Designing a helical minibinder against FliT

A helical protein surface that mixes hydrophobic side chains with acidic and basic ones poses a double problem. A partner has to cover the greasy parts without stranding a charge away from water or setting it beside another of the same sign. The target here, the flagellar protein FliT from a Gammaproteobacteria bacterium, presented such a surface.

Its sequence was: MSYSEPLWSKVIMMTDKMLDHARQEHWPDVTVIESQRQVLIKQCFDSSTALSALATVRDNIMQVMRVDKEISQLCEKKRASIAIDLNGQRHSRKACQSYQQCG

The starting binder, 85 residues forming two lysine-rich helices joined by a loop, was: MKKKEIKKIKELIKFLKKALKKRKKKLKKTEKEKIKMRKKYNDKIGKKADDFIAKILGKRYEFLIKILKKLIKILKKKLKKLKKK

In silico complex, binder last:
Amino acid sequence: MSYSEPLWSKVIMMTDKMLDHARQEHWPDVTVIESQRQVLIKQCFDSSTALSALATVRDNIMQVMRVDKEISQLCEKKRASIAIDLNGQRHSRKACQSYQQCG
Amino acid sequence: MKKKEIKKIKELIKFLKKALKKRKKKLKKTEKEKIKMRKKYNDKIGKKADDFIAKILGKRYEFLIKILKKLIKILKKKLKKLKKK
């Protein structure tokens, strides 16, 4: 008996866990789970299973893509906040020095 | 019947190729922004923080590219089988 649905269910569960960690900014945990997920996804793409259940593969991949897009957006947001912090620190220090010189 | 299934598979491949191009562009943009960040700021800790997050973001796009390529390959195999007698 072949159970491709349990593999896809585990992949989806791992993908949801990655999103939960990304929302908490636990980025190393995202990386660990992704490595584990990649092993399972390779098994899901076994050619005999993928060909016989194309609609199921499509639907599961679309769900993975949807969630991974949200994780990517959270990553982009974090990158933007790092850039703001870098600019803010430099800008704040210069303004402070200018007031001391005037005064 | 067979003609209709071939048409559906062709349309799905087209959609996935478009999604693939979009992810490749985002990966390229991520690398460009990493280089830009390294040139613009002297803060070692801030650079390391961005480098770590940028690497995670790049892995996200690399993963999506890999999966899309694999699905396109599977769909092309199915299409080829449907066109054979």
């Amino acid at each position: 008996m072949s159970y491709s649905e349990p593999l896809w269910s585990k992949v989806i569960m791992m993908t949801d866990k990655m999103l939960d960690h990304a929302r908490q900014e636990h980025w190393p945990d995202v990386t660990v789970i992704e490595s584990q997920r990649q092993v399972l996804i390779k098994q899901c793409f076994d050619s005999s299973t993928a060909l016989s259940a194309l609609a199921t593969v499509r639907d599961n991949i679309m769900q993975v893509m949807r969630v991974d897009k949200e994780i990517s957006q959270l990553c982009e947001k974090k990158r933007a906040s790092i850039a703001i912090d870098l600019n803010g620190q430099r800008h704040s220090r210069k303004a402070c020095q200018s007031y001391q010189q005037c005064g | 019947m067979k003609k209709k299934e071939i048409k559906k598979i062709k349309e799905l491949i087209k959609f996935l190729k478009k999604a693939l191009k979009k992810r490749k562009k985002k990966l390229k943009k991520t690398e460009k922004e990493k280089i830009k960040m390294r040139k613009k700021y002297n803060d070692k800790i801030g650079k390391k923080a961005d480098d770590f997050i940028a690497k995670i973001l790049g892995k996200r796009y690399e993963f999506l590219i890999k999966i899309l390529k694999k699905l396109i390959k599977i769909l092309k195999k199915k299409l080829k089988k449907l066109k054979k007698k």

All structures and changes in binding described here were computed predictions, not experimental observations. Each round made one or more swaps in the best binder so far, called the reference, which at first was the starting design.

Round 1 tried L57R in the binder's second helix, where the leucine lay against target S72, C75 and E76. The swap was predicted to be harmful. Arginine formed a salt bridge with target E76 but also came close to target R79, and binder I53 lost contact with target W27 and K78. Repulsion and disturbed packing probably outweighed the new ion pair.

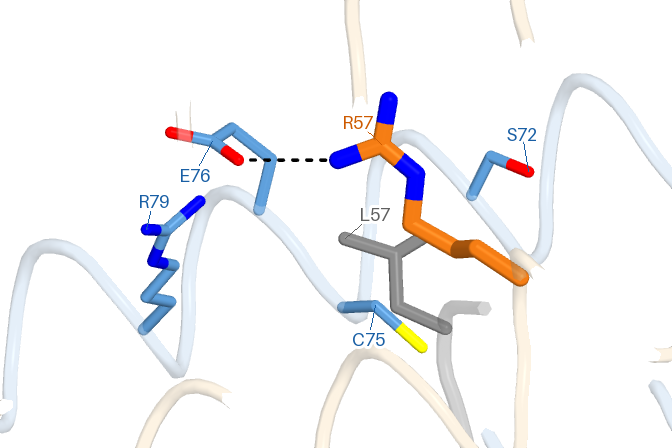
L57R beside target S72, C75, E76 and R79, with the old side chain gray, the new one orange and target residues blue. Only one of the repeated predictions is pictured each time, with dashes for its possible hydrogen bonds; only those that persist from model to model count as bonds in the text.

In round 2, A54E replaced an alanine that rested on target R79. This was predicted to be harmless, with no gain, and was not kept. Despite the opposite charge nearby, the glutamate found no lasting partner, perhaps because it was as well off in water.

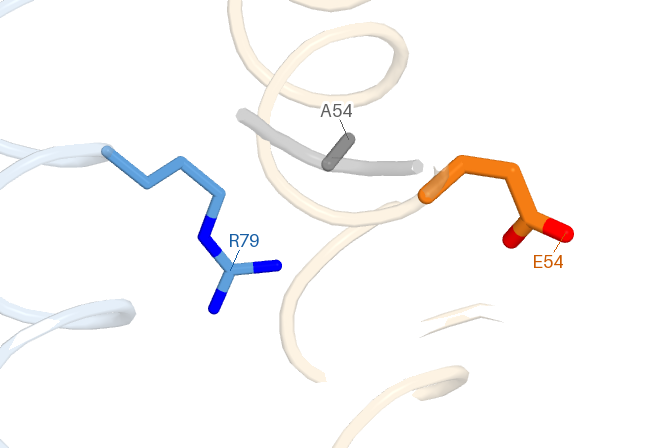
A54E with target R79.

Round 3 combined D50E/I56W/F63H. The aspartate had paired with target R79, the isoleucine had touched target W27 and C75, and the phenylalanine had covered target R37, Q38 and I41. The set came out neutral in the prediction and was dropped. The salt bridge faded, tryptophan spread over target W27, P28 and T31, and histidine met target E34. Gains and losses may have cancelled.

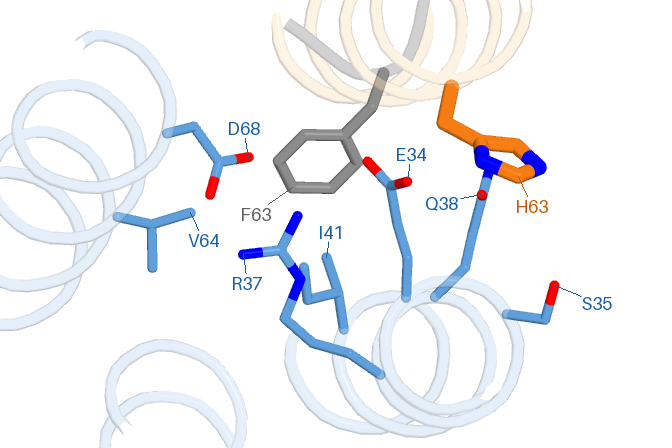
F63H among target residues including E34, R37, Q38 and I41.

Round 4 made A49I, at an alanine that only grazed target I82. The predicted effect was neutral, so the reference stood. Isoleucine reached target I82, C96 and Y99, and the contacts do not explain why this added packing earned nothing.

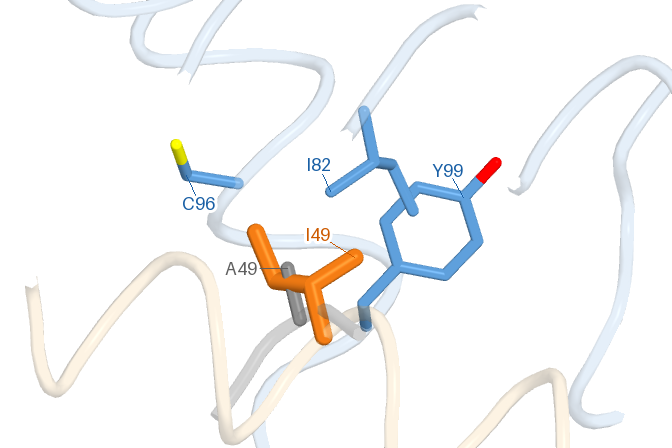
A49I with target I82, C96 and Y99.

Round 5 tested F52H, where the phenylalanine sat on target W27 and P28. It was predicted to be helpful and became the new reference. Histidine made only light contact with target W27, P28 and T31, while binder R60 settled against target M18 and D68 and binder R23 reached target M65. A smaller, more polar ring may have let the binder seat better elsewhere.

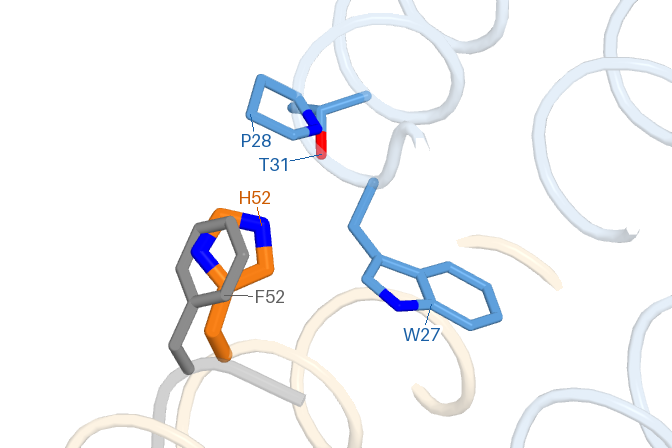
F52H near target W27, P28 and T31.

Round 6 moved to the first helix with F15Y, at a ring spanning target R58, M62 and M65. The added hydroxyl was predicted to be harmful. Tyrosine held only M62 of that group, and binder I9 left target L54. Methionines pack well against a nonpolar ring, and this patch probably offered the hydroxyl little in exchange for the water it gave up.

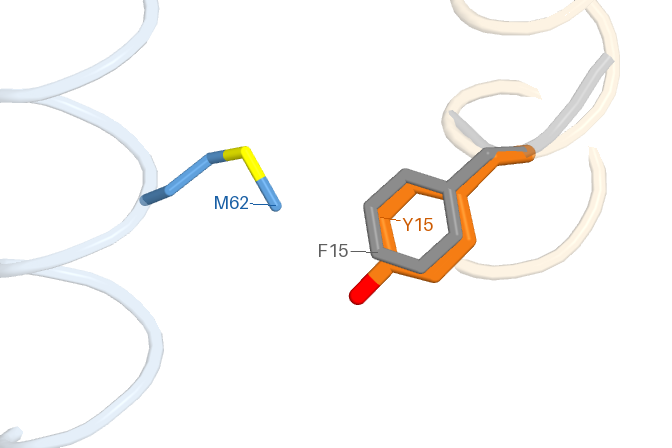
F15Y at target M62, with the old binder laid onto the new pose.

Round 7 brought F15M/L57Y/I67M. Besides that phenylalanine, it replaced a leucine on target S72 and C75 and an isoleucine on target I41, F45 and I61. Together these were predicted to be very harmful. The binder shifted, and each position covered less of the target: binder M15 kept R58 and M62, Y57 kept C75, and M67 kept I41. The fit seemed poorer throughout, with no single swap clearly to blame.

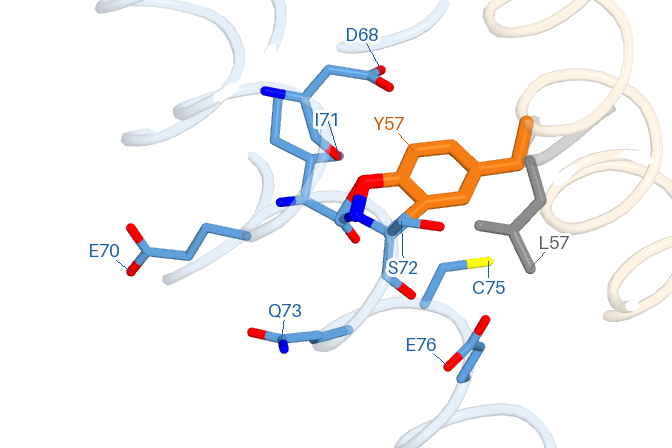
L57Y along the target helix carrying D68, S72, C75 and E76.

In round 8, A54G/F63Y/L68Q changed an alanine now only brushing target R79, the ring over target R37, Q38 and I41, and a leucine against target I61. The predicted effect was harmful. Tyrosine traded target I41 for E34, glutamine lost target I61 and merely skimmed M65, and glycine added nothing. Lost hydrophobic contact was a plausible cause, although glycine could also have loosened the helix.

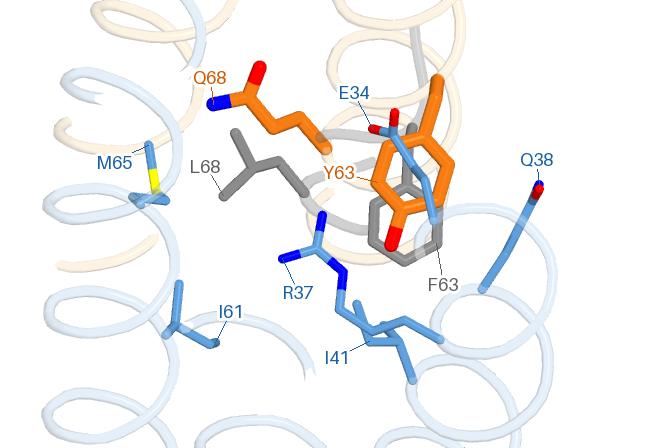
F63Y and L68Q with target E34, R37, Q38, I41, I61 and M65.

Round 9 trimmed an isoleucine touching target L54, through I9V. This was predicted to be harmless but no better, and was left behind. Valine hardly reached L54, suggesting that this particular contact carried little weight.

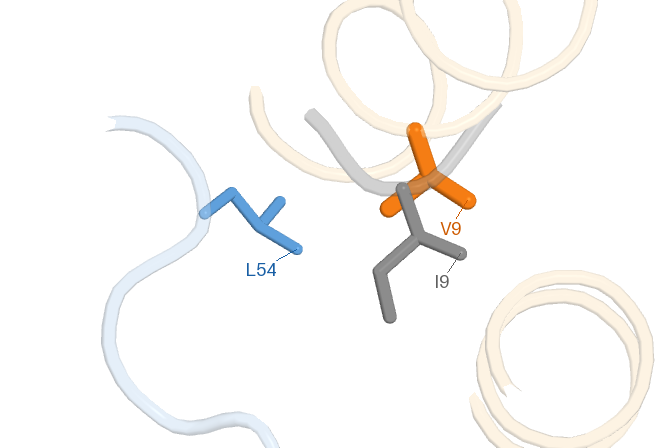
I9V beside target L54.

Round 10 tried F15Y/D43I/R60Y. The phenylalanine lay on target R58, M62 and M65, and the loop aspartate on target L86. The arginine touched target M18 and I71, paired with D68 and hydrogen-bonded to S72. The combination was predicted to be strongly harmful. Binder I43 added target Q89 and R90, but Y15 lost target R58, and Y60 kept hydrogen bonds to target D68 without the charge pairing. That loss may have compounded the cost F15Y had shown alone.

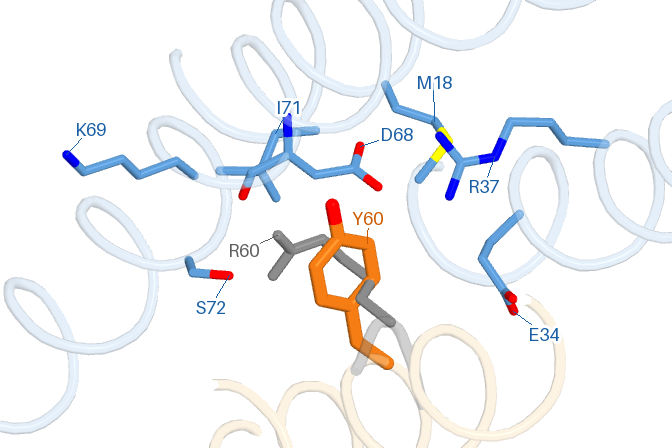
R60Y among target residues including M18, D68, I71 and S72.

Round 11 made I74G, removing a side chain that lay against target F45 and L51. The swap was predicted to be helpful, and it joined F52H in the reference. Glycine scarcely met L51, while binder L12 gained target V57 and binder L64 gained target M65. Glycine usually destabilizes a helix, so the benefit was presumably indirect, with less bulk letting other positions approach.

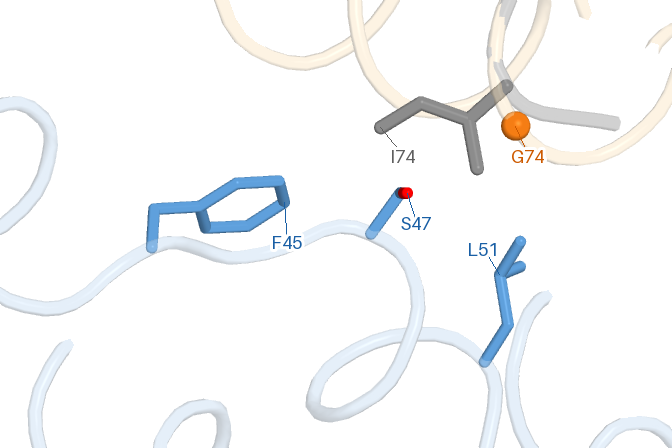
I74G near target F45, S47 and L51.

Round 12 put A54F at the alanine on the fringe of target R79. It was predicted to be very harmful. The ring did lie against R79, but the binder moved, and its first helix lost contacts with target V57, R58 and M65. Since a flexible glutamate had been tolerated here, the likely trouble was making room for a rigid, bulky ring.

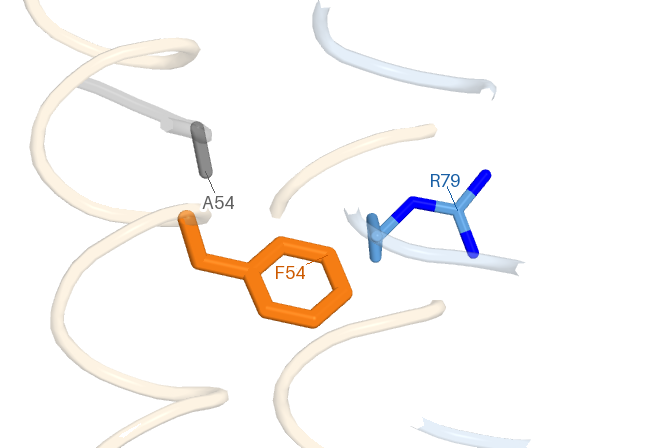
A54F with target R79.

Round 13 tested R60H alone, at the arginine that paired with target D68 and contacted I71 and S72. The prediction was that it would be harmful. Histidine hydrogen-bonded to target E34 and the D68 backbone but gave up the salt bridge, I71 and S72. Arginine's reach and charge apparently mattered more than its awkward closeness to target R37.

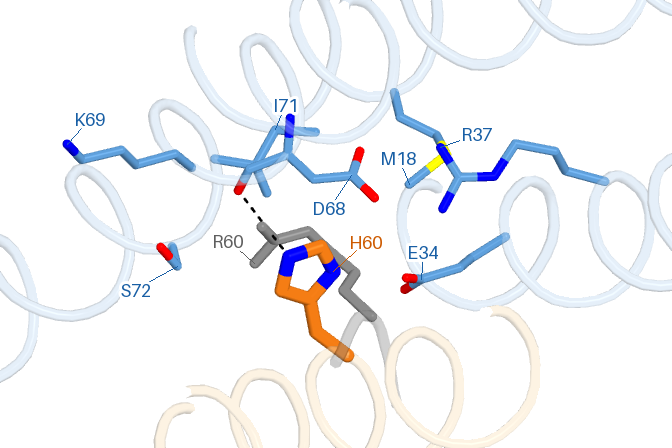
R60H surrounded by target residues including E34, R37, D68, I71 and S72.

Round 14 combined L12F/L57D/K78L. Binder L12 had touched target V57 and R58, binder L57 had touched target S72 and C75, and the lysine had just reached target L51. Predicted to be helpful, all three passed into the reference. Phenylalanine lay across target L54, R58 and I61, aspartate stayed on target C75, and the new leucine engaged target L51. Better hydrophobic coverage may have contributed, as may a negative charge where arginine had approached target R79, but none of these swaps was tested alone.

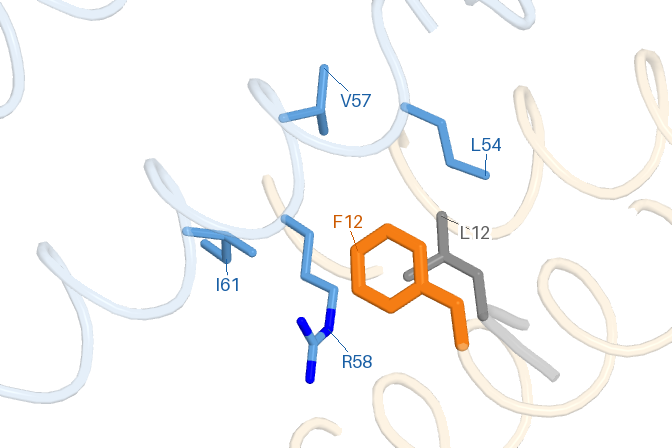
L12F with target L54, V57, R58 and I61.

In round 15, F15W/R60V/L64K replaced the ring on target M62 and M65, the arginine paired with target D68, and a leucine that also leaned on D68. This was predicted to be harmful. The binder repositioned, with tryptophan still on both methionines, valine against target W27, S72 and C75, and lysine hydrogen-bonded to target S72. Losing the D68 salt bridge was one likely cause, consistent with R60H.

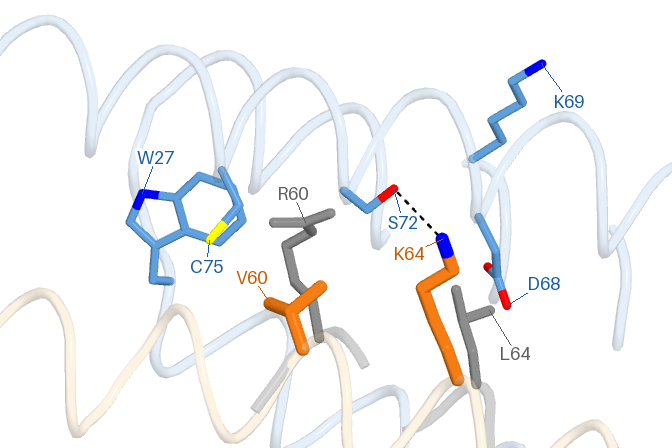
R60V and L64K with target W27, D68, K69, S72 and C75, the old binder laid onto the new pose.

Round 16 made A49E/K59R/L64K. The alanine had grazed target I82, the lysine had contacted target E34 and Q38, and the leucine had rested on target D68. The predicted effect was severely harmful. New salt bridges joined binder E49 to target K78 and binder K64 to target D68, yet binder R59 only brushed target T31, and binder H52 lost target W27, P28 and T31. The ion pairs seemingly could not repay the contacts that went missing.

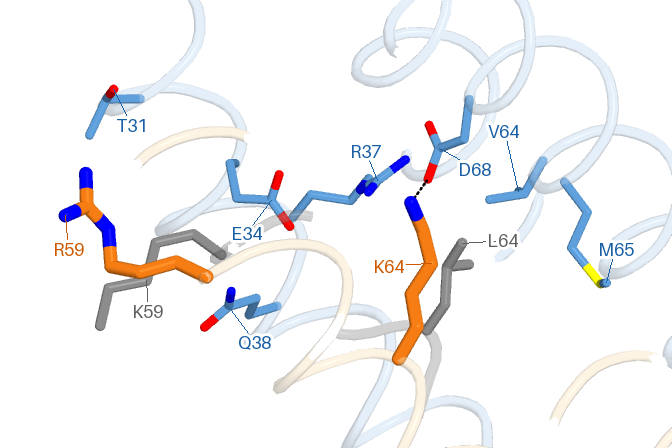
L64K and K59R with target residues including T31, E34, Q38 and D68.

Round 17 tried F12Y/F15I/L64A. The first ring had covered target L54, R58 and I61, the second target M62 and M65, and the leucine target D68. The set was predicted to be very harmful. In an altered pose, tyrosine lay on target R58 and M62, while isoleucine and alanine hardly reached the target. Thinning the hydrophobic face of both helices probably unseated the binder.

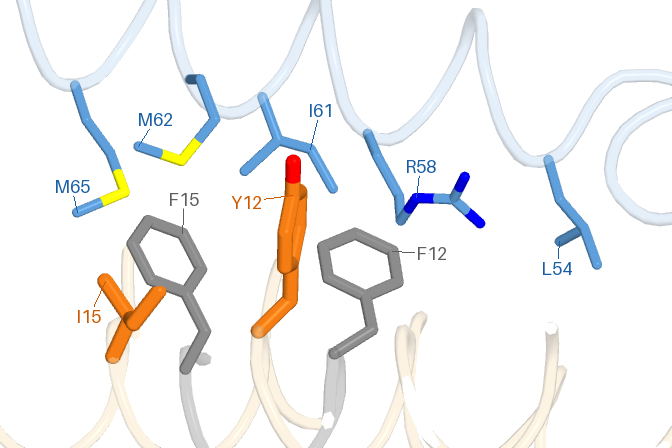
F12Y and F15I with target L54, R58, I61, M62 and M65.

Round 18 reversed a charge with K40E, at the end of the first helix, where lysine lightly touched target N87 and R90. This was predicted to be strongly harmful. The new residue made a backbone hydrogen bond with target R90, while far away binder K59, R60 and K66 lost contacts with target E34, M18 and Q38, respectively. The local contacts do not explain so large a penalty.

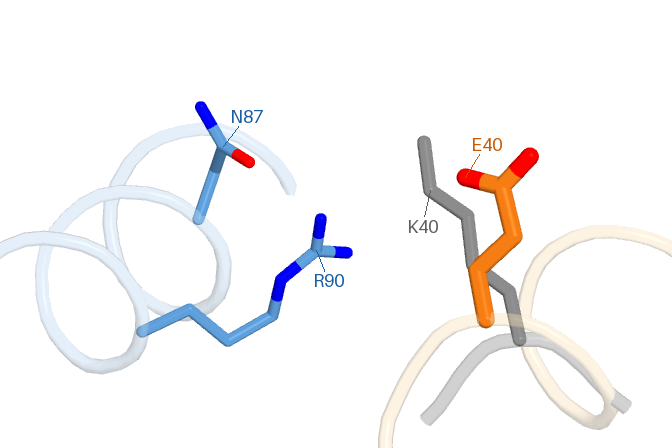
K40E near target N87 and R90.

Round 19 made Y41L in the loop, where tyrosine lay over target L86, N87 and R90. It was predicted to be harmless, without improving on the reference. Leucine retained only L86, so the ring's wider reach appeared dispensable.

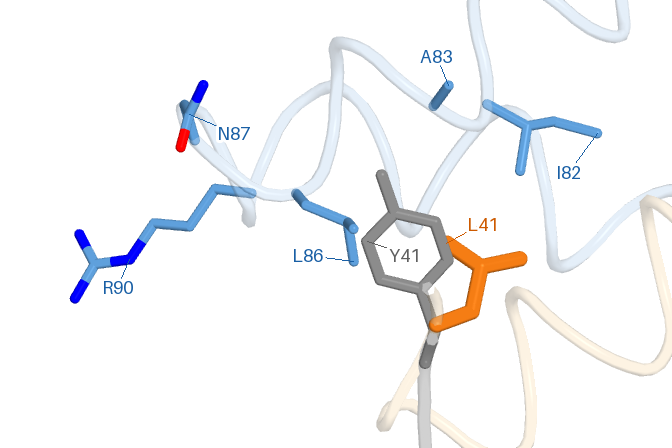
Y41L with target I82, A83, L86, N87 and R90.

The best design was therefore the one from round 14, carrying L12F/F52H/L57D/I74G/K78L. It was predicted to bind far better than the start, with a confidently modelled interface.

Its sequence was: MKKKEIKKIKEFIKFLKKALKKRKKKLKKTEKEKIKMRKKYNDKIGKKADDHIAKIDGKRYEFLIKILKKLIKGLKKLLKKLKKK

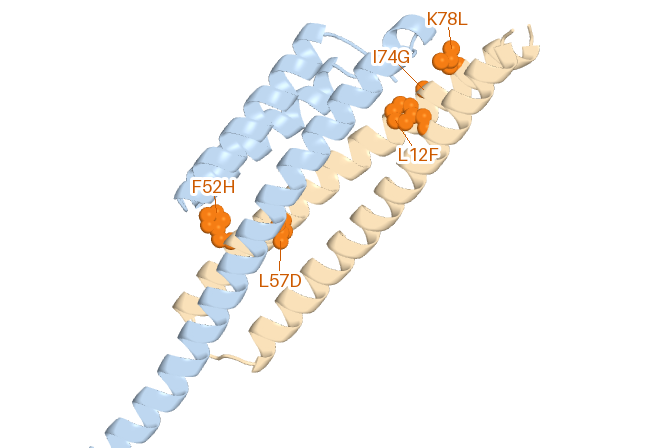
The final complex, with the target pale blue, the binder pale orange and side chains that differ from the start as orange spheres.

Taken together, the predictions favored a hydrophobic face with a well-placed charge beside it. Binder F12 and F15 covered the target helix from L54 to M65, while binder F63, I67, L68, L71 and L78 extended the nonpolar contact over target I41, F45, L51 and I61. Binder position 60 did best with arginine, long enough to pair with target D68 while reaching I71 and S72. Every design that replaced binder F15, R60 or L64 fared worse, although L64 was never changed alone.

Elsewhere on the binder, the predictions favored modest bulk: histidine at 52 beside target W27, glycine at 74 and, as part of a combined change, aspartate at 57. They argued against a hydroxyl on the ring at 15, a bulky aromatic at 54, arginine at 57 and glutamate at 40, while positions 9, 41 and 49 tolerated the aliphatic swaps tried. A new salt bridge or extra local packing was no guarantee of better predicted binding, especially when established contacts were lost along with it.